Side-chain replacements in a nanobody designed against a Microvirga DUF930 protein

The target is a DUF930 domain-containing protein from Microvirga, possibly a single domain of it: MLPLFEEETRLEQLCDLEAMAQIAALRLFLPDRVVAYAKADTRIVGDTLIADGAAFRSKRLWYGLSFTCGLSANRQAVESFAFTLGSEIPQRLWEKYNLPDPSLDSD

The starting binder is a nanobody (VHH): QVQLQESGGGLVQAGGSLRLSCAVSGSSVSLLTLDWYRQAPGKQRELVASLNSRGFTGYADSVKGRFTITRDNAKNTVYLQMNSLKPEDTAVYYCHAIDNTGADPDTAPEYWGQGTQVTVSS

Predicted starting complex, target first:
Amino acid sequence: MLPLFEEETRLEQLCDLEAMAQIAALRLFLPDRVVAYAKADTRIVGDTLIADGAAFRSKRLWYGLSFTCGLSANRQAVESFAFTLGSEIPQRLWEKYNLPDPSLDSD
Amino acid sequence: QVQLQESGGGLVQAGGSLRLSCAVSGSSVSLLTLDWYRQAPGKQRELVASLNSRGFTGYADSVKGRFTITRDNAKNTVYLQMNSLKPEDTAVYYCHAIDNTGADPDTAPEYWGQGTQVTVSS
């Protein structure tokens, strides 16, 4: 029996990709990573994943993010999405929020 | 060619509400990413709210829970409902559109309205 959190991880990854696509479409950022649980755990209510304390990375800096990601009935696609952009997260808080240091990533 | 015409700005007391409208011609609101930006005197223009062709929304944290972007496809109009207004919301508000129907997102045309003044008195 696969643990239920494998499905939750897949849904989180699907929603993280959507968040990056939606943020990139604003033409203000070049998002390359989302951590949905940086400041708070995600939760799932019905077919909706809620990330009240997320963060995204753009150009080696982290920014606050929250989103609500509505999934299709078969949970294969995003049907609705709403997000809020927060301020830059100071580097001194990255470890506290489990945010990877970009200096450890290869190009 | 897409044209954007804002209306609905004005003077309002703190705690009050306004609804801005942006009438769109030359394309359908259902095909565009439509945004509201604002610019206060001496500040950079900043994103307020965004609504894409799939109905997905985004907001600046400073307006979270107070402002709502919507559209009416039949009237070809996008709205910004502004509630619980504060003096720091005082700015010129601009309607903005990106036409993503072309093949290359890097060259997608952008369009701006002329702006509408919102003044929130304390």

The site combines a helix bearing target Glu18, Gln22, Ala25 and Leu26, the following loop with Arg27 and Leu28, and a stretch from Val78 to Gly86 that is mostly strand. In the starting design, the binder's CDR2 loop and nearby framework run along that strand, while CDR3 meets Arg27. Numbering is sequential along each chain and follows no antibody scheme.

All structures and binding changes here are computed predictions, not experimental observations. Each candidate is made from, and compared with, the reference: the best design so far, initially the starting one. Replacements are always in the binder.

Candidate 1 combines N52S, T57I and G58I in CDR2. In the reference, Asn52 hydrogen-bonds to target Gln22, the Thr57 backbone pairs with those of target Phe81 and Phe83, and Gly58 grazes Phe83. The candidate is expected to be a much weaker binder and is dropped. It has no reliable bound arrangement. Two branched side chains may crowd the strand pairing, but the three effects cannot be separated.

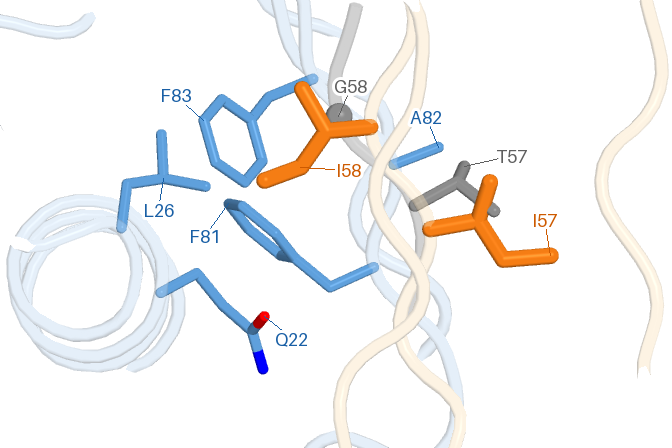
T57I and G58I near target Gln22, Leu26 and Phe81 to Phe83, with old side chains in gray, new ones in orange and target residues in blue. Only one of the repeated predictions is pictured each time, with dashes for its possible hydrogen bonds; the text goes by what most predictions agree on, which may be fewer bonds.

Candidate 2 makes T107Q and A108N in CDR3, where Thr107 brushes target Arg27 and the Ala108 backbone hydrogen-bonds to it. The pair is predicted to destabilize the complex greatly and is not kept. The binder can no longer be placed with confidence. The old contacts offer little explanation, though a change in loop shape is possible.

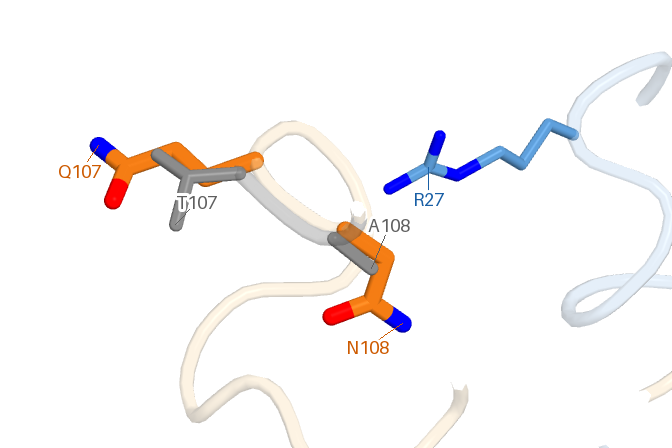
A108N and T107Q beside target Arg27, overlaid on the reference pose.

Candidate 3 carries F56L alone. Binder Phe56 nestles among target Glu18 and Gln22 on the helix and Val78 to Phe81 opposite. This replacement is expected to hurt badly, so Phe56 stays. No dependable pose emerges. Leucine is hydrophobic too, but probably lacks the broad, flat face needed to span both sides.

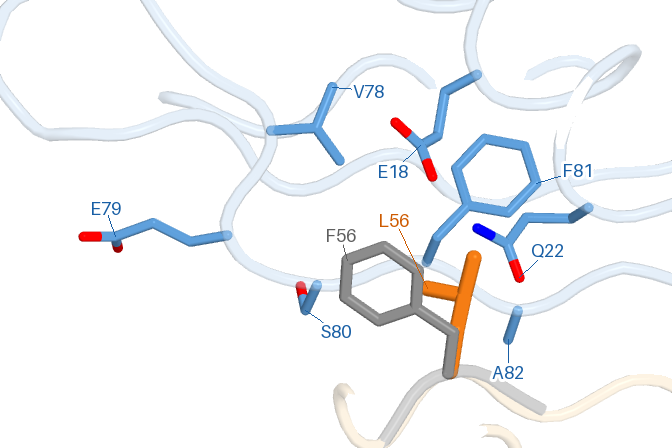
F56L among target Glu18, Gln22 and Val78 to Ala82, overlaid on the reference pose.

Candidate 4 pairs I98V with P105I in CDR3. Ile98 rests against target Arg27, and the Pro105 backbone hydrogen-bonds to the same residue. The result is expected to be a stronger binder and becomes the reference. Val98 only skims Ala25 and Arg27, while Ile105 lies against both. Binder Tyr37, in the framework, gains a hydrogen bond to the target Leu26 backbone and contact with Leu28. The two replacements may together let the binder settle closer to the helix end.

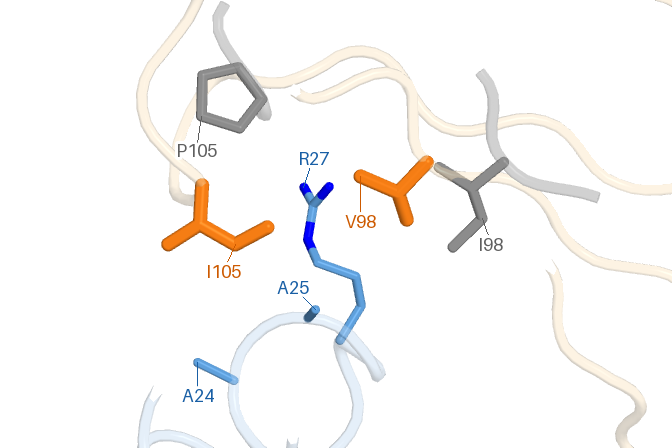
P105I and I98V beside target Ala24, Ala25 and Arg27.

Candidate 5 tests F56Y, adding a hydroxyl to the ring held between target Glu18, Gln22 and Val78 to Phe81. It is expected to be a far weaker binder and is set aside. Its position on the target is uncertain. Aromatic character is apparently not enough, perhaps because the hydroxyl finds neither room nor a hydrogen-bonding partner.

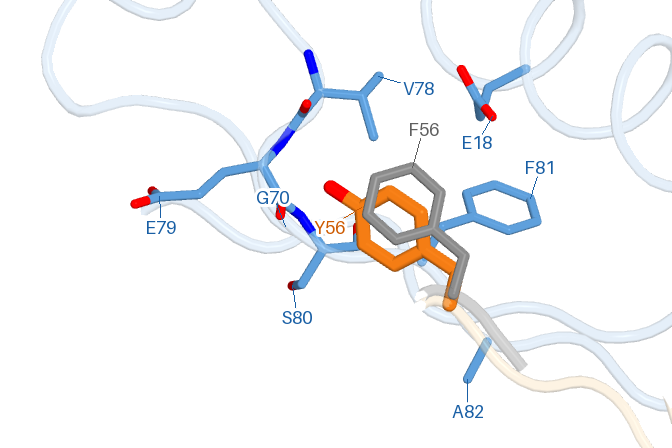
F56Y among target Glu18, Gly70 and Val78 to Ala82, overlaid on the reference pose.

Candidate 6 introduces F56M at the same contact between the target's helix and strand. A large destabilization of the complex is predicted, and the reference stands. Again the pose is unresolved. A flexible hydrophobic chain seems unable to reproduce the fit of the rigid ring.

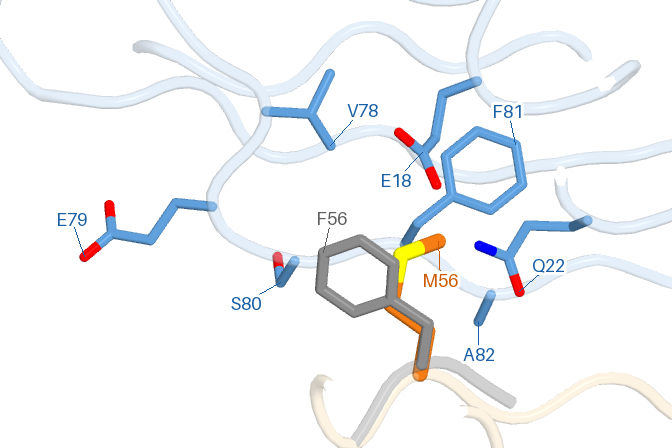
F56M among target Glu18, Gln22 and Val78 to Ala82, overlaid on the reference pose.

Candidate 7 combines F56L, H96V and I105F. Phe56 bridges the target's helix and strand, His96 lightly meets target Leu26 and Arg27, and Ile105 lies against Ala25 and Arg27. The combination is expected to hurt severely and is discarded. No trustworthy complex is obtained. F56L did the same alone, so little can be concluded about the other two replacements.

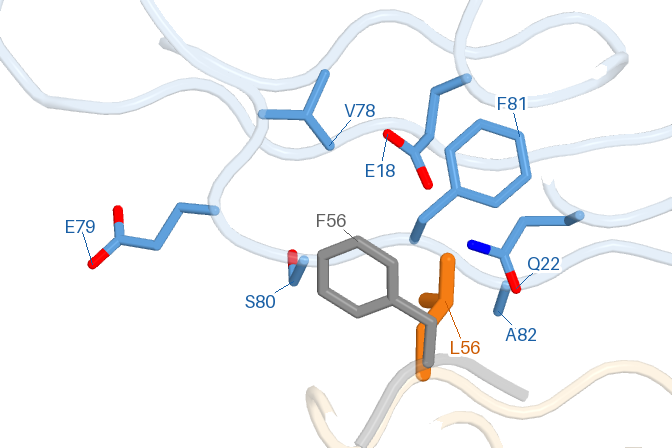
F56L among target Glu18, Gln22 and Val78 to Ala82, shown on the reference pose.

Candidate 8 makes F56S and A108R, altering the ring beside target Gln22 and Phe81 and a residue whose backbone bonds to target Arg27. This design is expected to be a much weaker binder and is not retained. It lacks a well-defined pose. Serine would leave the ring's space largely empty, which could suffice as a cause. A positive charge near Arg27 may add repulsion, but that is not tested separately.

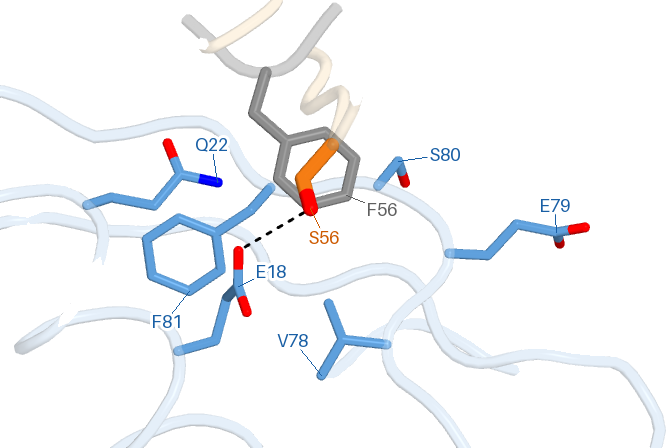
F56S among target Glu18, Gln22 and Val78 to Phe81.

Candidate 9 carries only I105T, at the isoleucine resting on target Ala25 and Arg27. The replacement is expected to hurt, and Ile105 is kept. Thr105 loses Ala25 and makes just a glancing contact with Arg27. In this version of the loop, the smaller side chain probably gives up packing with nothing to compensate.

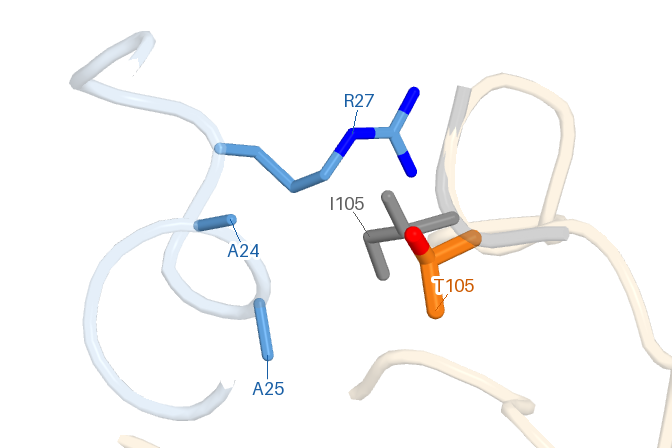
I105T beside target Ala24, Ala25 and Arg27.

Candidate 10 makes D104N at a CDR3 position with no persistent target contact. It is predicted to stabilize the complex and is carried forward. Asn104 also stays clear of the target, but binder Ile105 now reaches target Ala24, and binder Lys64 gains a hydrogen bond to target Thr84. The effect appears indirect. Removing a negative charge may alter the loop or ease repulsion from a target that is acidic overall.

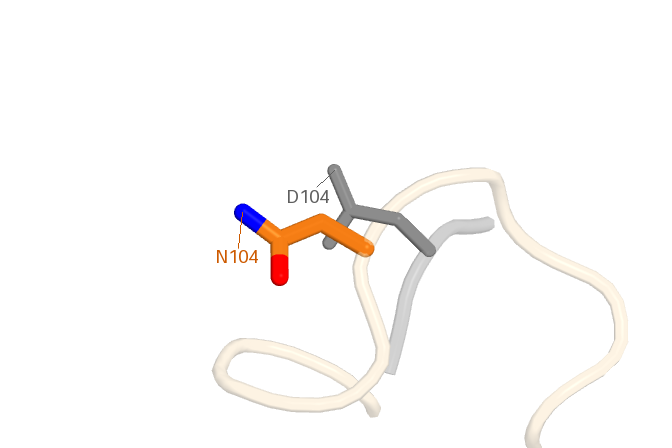
D104N, with no target residue close enough to be drawn.

Candidate 11 introduces D106I. In the reference, Asp106 hydrogen-bonds to target Arg27 through its backbone. The replacement is expected to help, and this design becomes the reference. Ile106 keeps the bond, and binder Leu47 gains contact with target Phe83. Since the bond uses the main chain, the carboxylate seems dispensable. The local contacts do not explain the gain, though this is another acidic group removed from the loop.

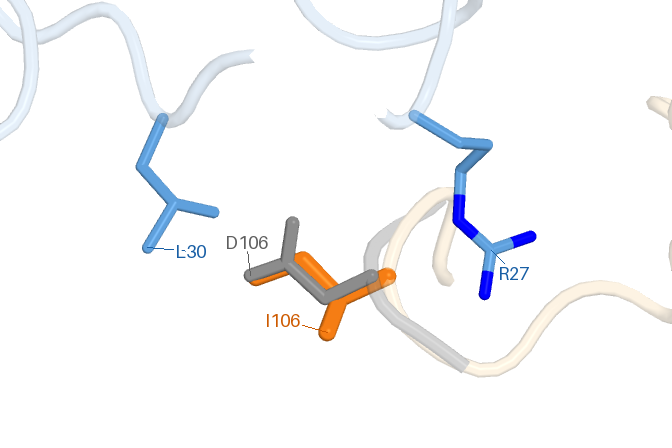
D106I near target Arg27 and Leu30.

Candidate 12 combines V98S and I105L. Val98 now sits against target Arg27, and Ile105 against Ala24 and Ala25. A weaker binder is expected, so neither replacement is adopted. Ser98 scarcely reaches Arg27, while Leu105 retains Ala24 and forms a backbone hydrogen bond to Arg27. Binder Asn52 regains its bond to Gln22, but the Leu47 contact with Phe83 is lost, as are the His96 contact and Ile106 bond with Arg27. Looser packing around the arginine may outweigh the new bonds.

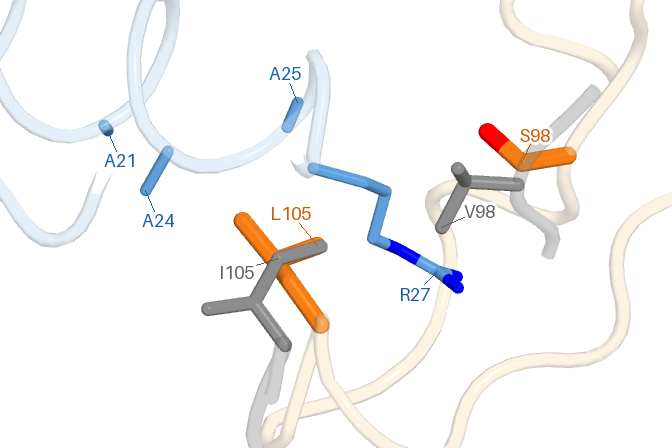
I105L and V98S beside target Ala21, Ala24, Ala25 and Arg27.

Candidate 13 makes N52G and I105V. Asn52 lightly contacts target Glu18 and Gln22 in this reference, and Ile105 covers Ala24 and Ala25. The pair is predicted to destabilize the complex substantially and is dropped. Gly52 has no lasting contact, and Val105 only brushes Ala24, Ala25 and Arg27. The binder shifts, separating its Leu47 from Phe83 and its His96 and Glu110 from Arg27. Trimming two supports along the helix at once plausibly unseats it.

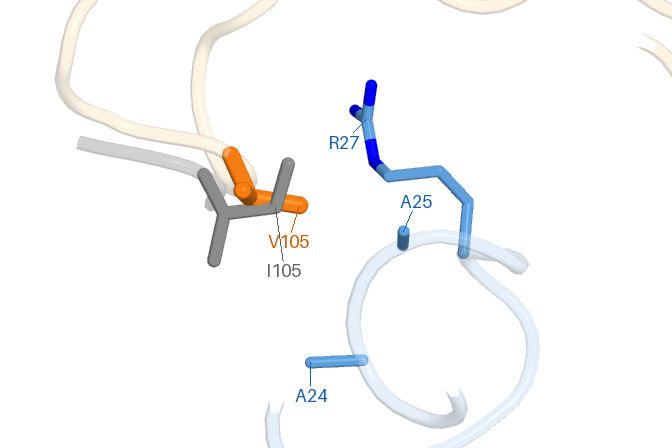
I105V beside target Ala24, Ala25 and Arg27.

Candidate 14 combines D35G in CDR1 with I105N and A108E. Asp35 grazes target Ala25 and Leu26, Ile105 rests on Ala24 and Ala25, and the Ala108 backbone bonds to Arg27. The candidate is expected to be a stronger binder, and all three replacements enter the reference. Gly35 has no stable contact, Asn105 just reaches Arg27, and Glu108 keeps the backbone bond. Binder Asn52 recovers its hydrogen bond to Gln22, while Leu47 loses Phe83 and His96 loses Arg27. Removing a carboxylate beside nonpolar residues may be favorable, as may placing one near Arg27, although no salt bridge appears. No single replacement can be credited, but hydrophobic packing at position 105 is evidently not essential in this combination.

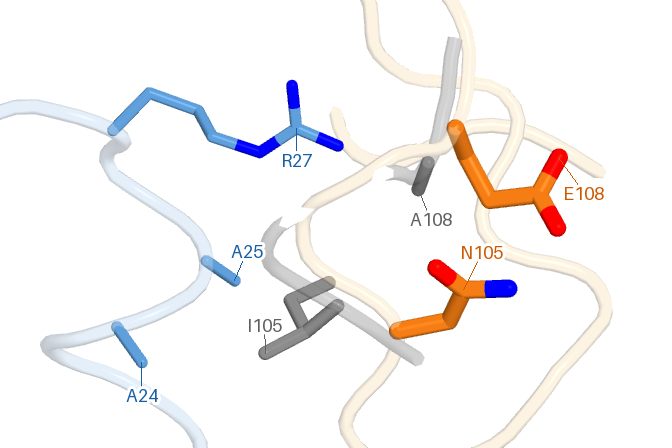
I105N and A108E beside target Ala24, Ala25 and Arg27.

Candidate 15 carries T57E, G58A and N104S. The Thr57 backbone pairs with target Phe81 and Phe83, Gly58 skims Phe83, and Asn104 lies away from the target. Together they are expected to hurt considerably, and the reference is unchanged. Glu57 preserves the pairing, Ala58 presses against Phe83, and Ser104 remains out of contact, but binder Phe56 loses target Val78. The added methyl group might displace CDR2, though these modest contact changes do not fully explain so large a loss.

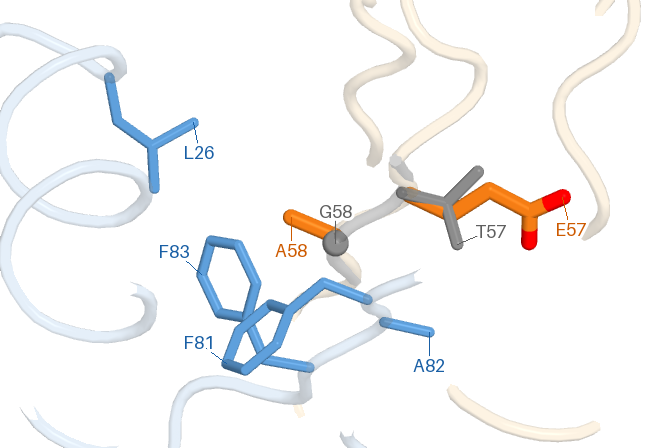
T57E and G58A near target Leu26 and Phe81 to Phe83.

Candidate 16 makes N52Q, lengthening the side chain that hydrogen-bonds to target Gln22. It is predicted to destabilize the complex, so Asn52 remains. Gln52 still forms the bond, and binder Ile106 gains contact with target Ala24. The contacts do not account for the decline; the longer chain may make the same bond with more strain or a greater loss of freedom.

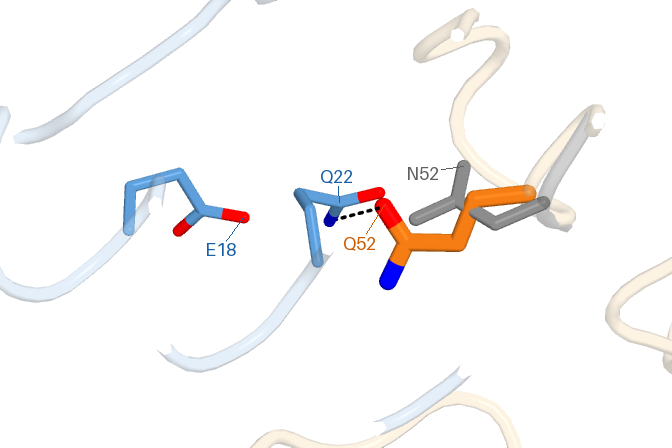
N52Q beside target Glu18 and Gln22.

Candidate 17 introduces G58N at the glycine that lightly meets target Phe83. The design is expected to be a far weaker binder and is not kept. No credible pose is found. Together with the isoleucine and alanine variants, this isolated replacement suggests that there is little room for a side chain between the strand-pairing residues Thr57 and Tyr59.

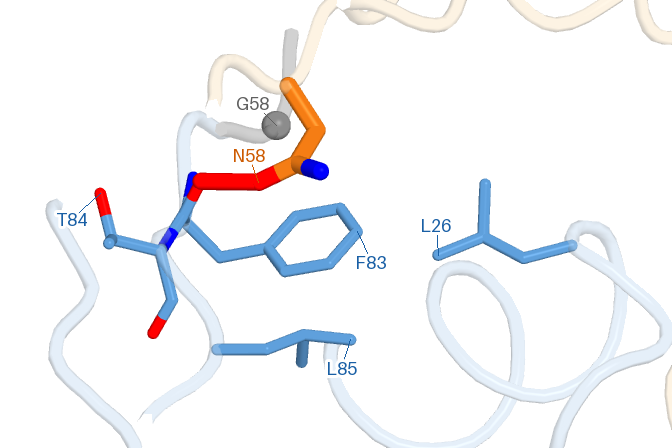
G58N near target Leu26 and Phe83 to Leu85.

The best design overall is candidate 14, which differs from the start by D35G, I98V, D104N, P105N, D106I and A108E. It has a confidently modelled interface and is expected to be a much stronger binder than the starting nanobody.

Its sequence is: QVQLQESGGGLVQAGGSLRLSCAVSGSSVSLLTLGWYRQAPGKQRELVASLNSRGFTGYADSVKGRFTITRDNAKNTVYLQMNSLKPEDTAVYYCHAVDNTGANNITEPEYWGQGTQVTVSS

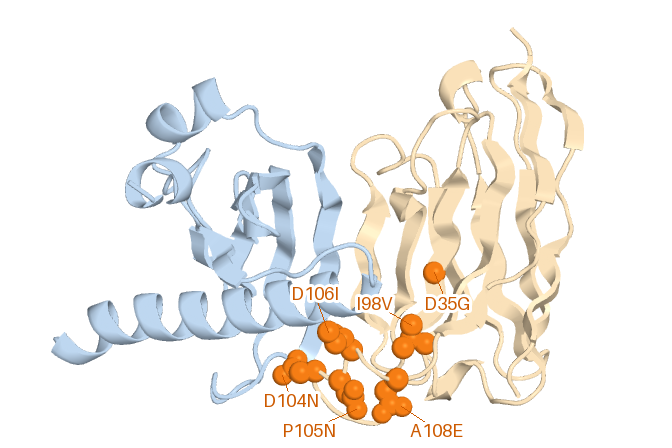
The final complex, with the target in pale blue, the binder in pale orange and side chains that differ from the start as orange spheres.

The predictions favor a binder that pairs with the target's strand, using the backbones of Thr57, Tyr59 and Asp61 to bond with target Phe81, Phe83 and Leu85. They favor phenylalanine at binder position 56, bridging helix and strand, glycine at 58, and the short amide of Asn52 facing target Gln22. Smaller, flexible or hydroxyl-bearing substitutes at 56, side chains at 58, and a longer amide at 52 are best avoided. Further support comes from binder Arg54 in a salt bridge with Glu18, Lys64 bonding to Thr84, and Tyr37 and Leu47 around Leu26, although these positions were not varied.

In CDR3, the predictions favor holding target Arg27 with a nonpolar side chain at binder position 98 and backbone hydrogen bonds from 106 and 108. Asparagine at 104 and isoleucine at 106 are each preferred to aspartate, whereas Gly35, Asn105 and Glu108 are supported only as a set. The favored approach is to keep the starting CDR2 intact and seek predicted gains mainly in the loop around the target's Arg27.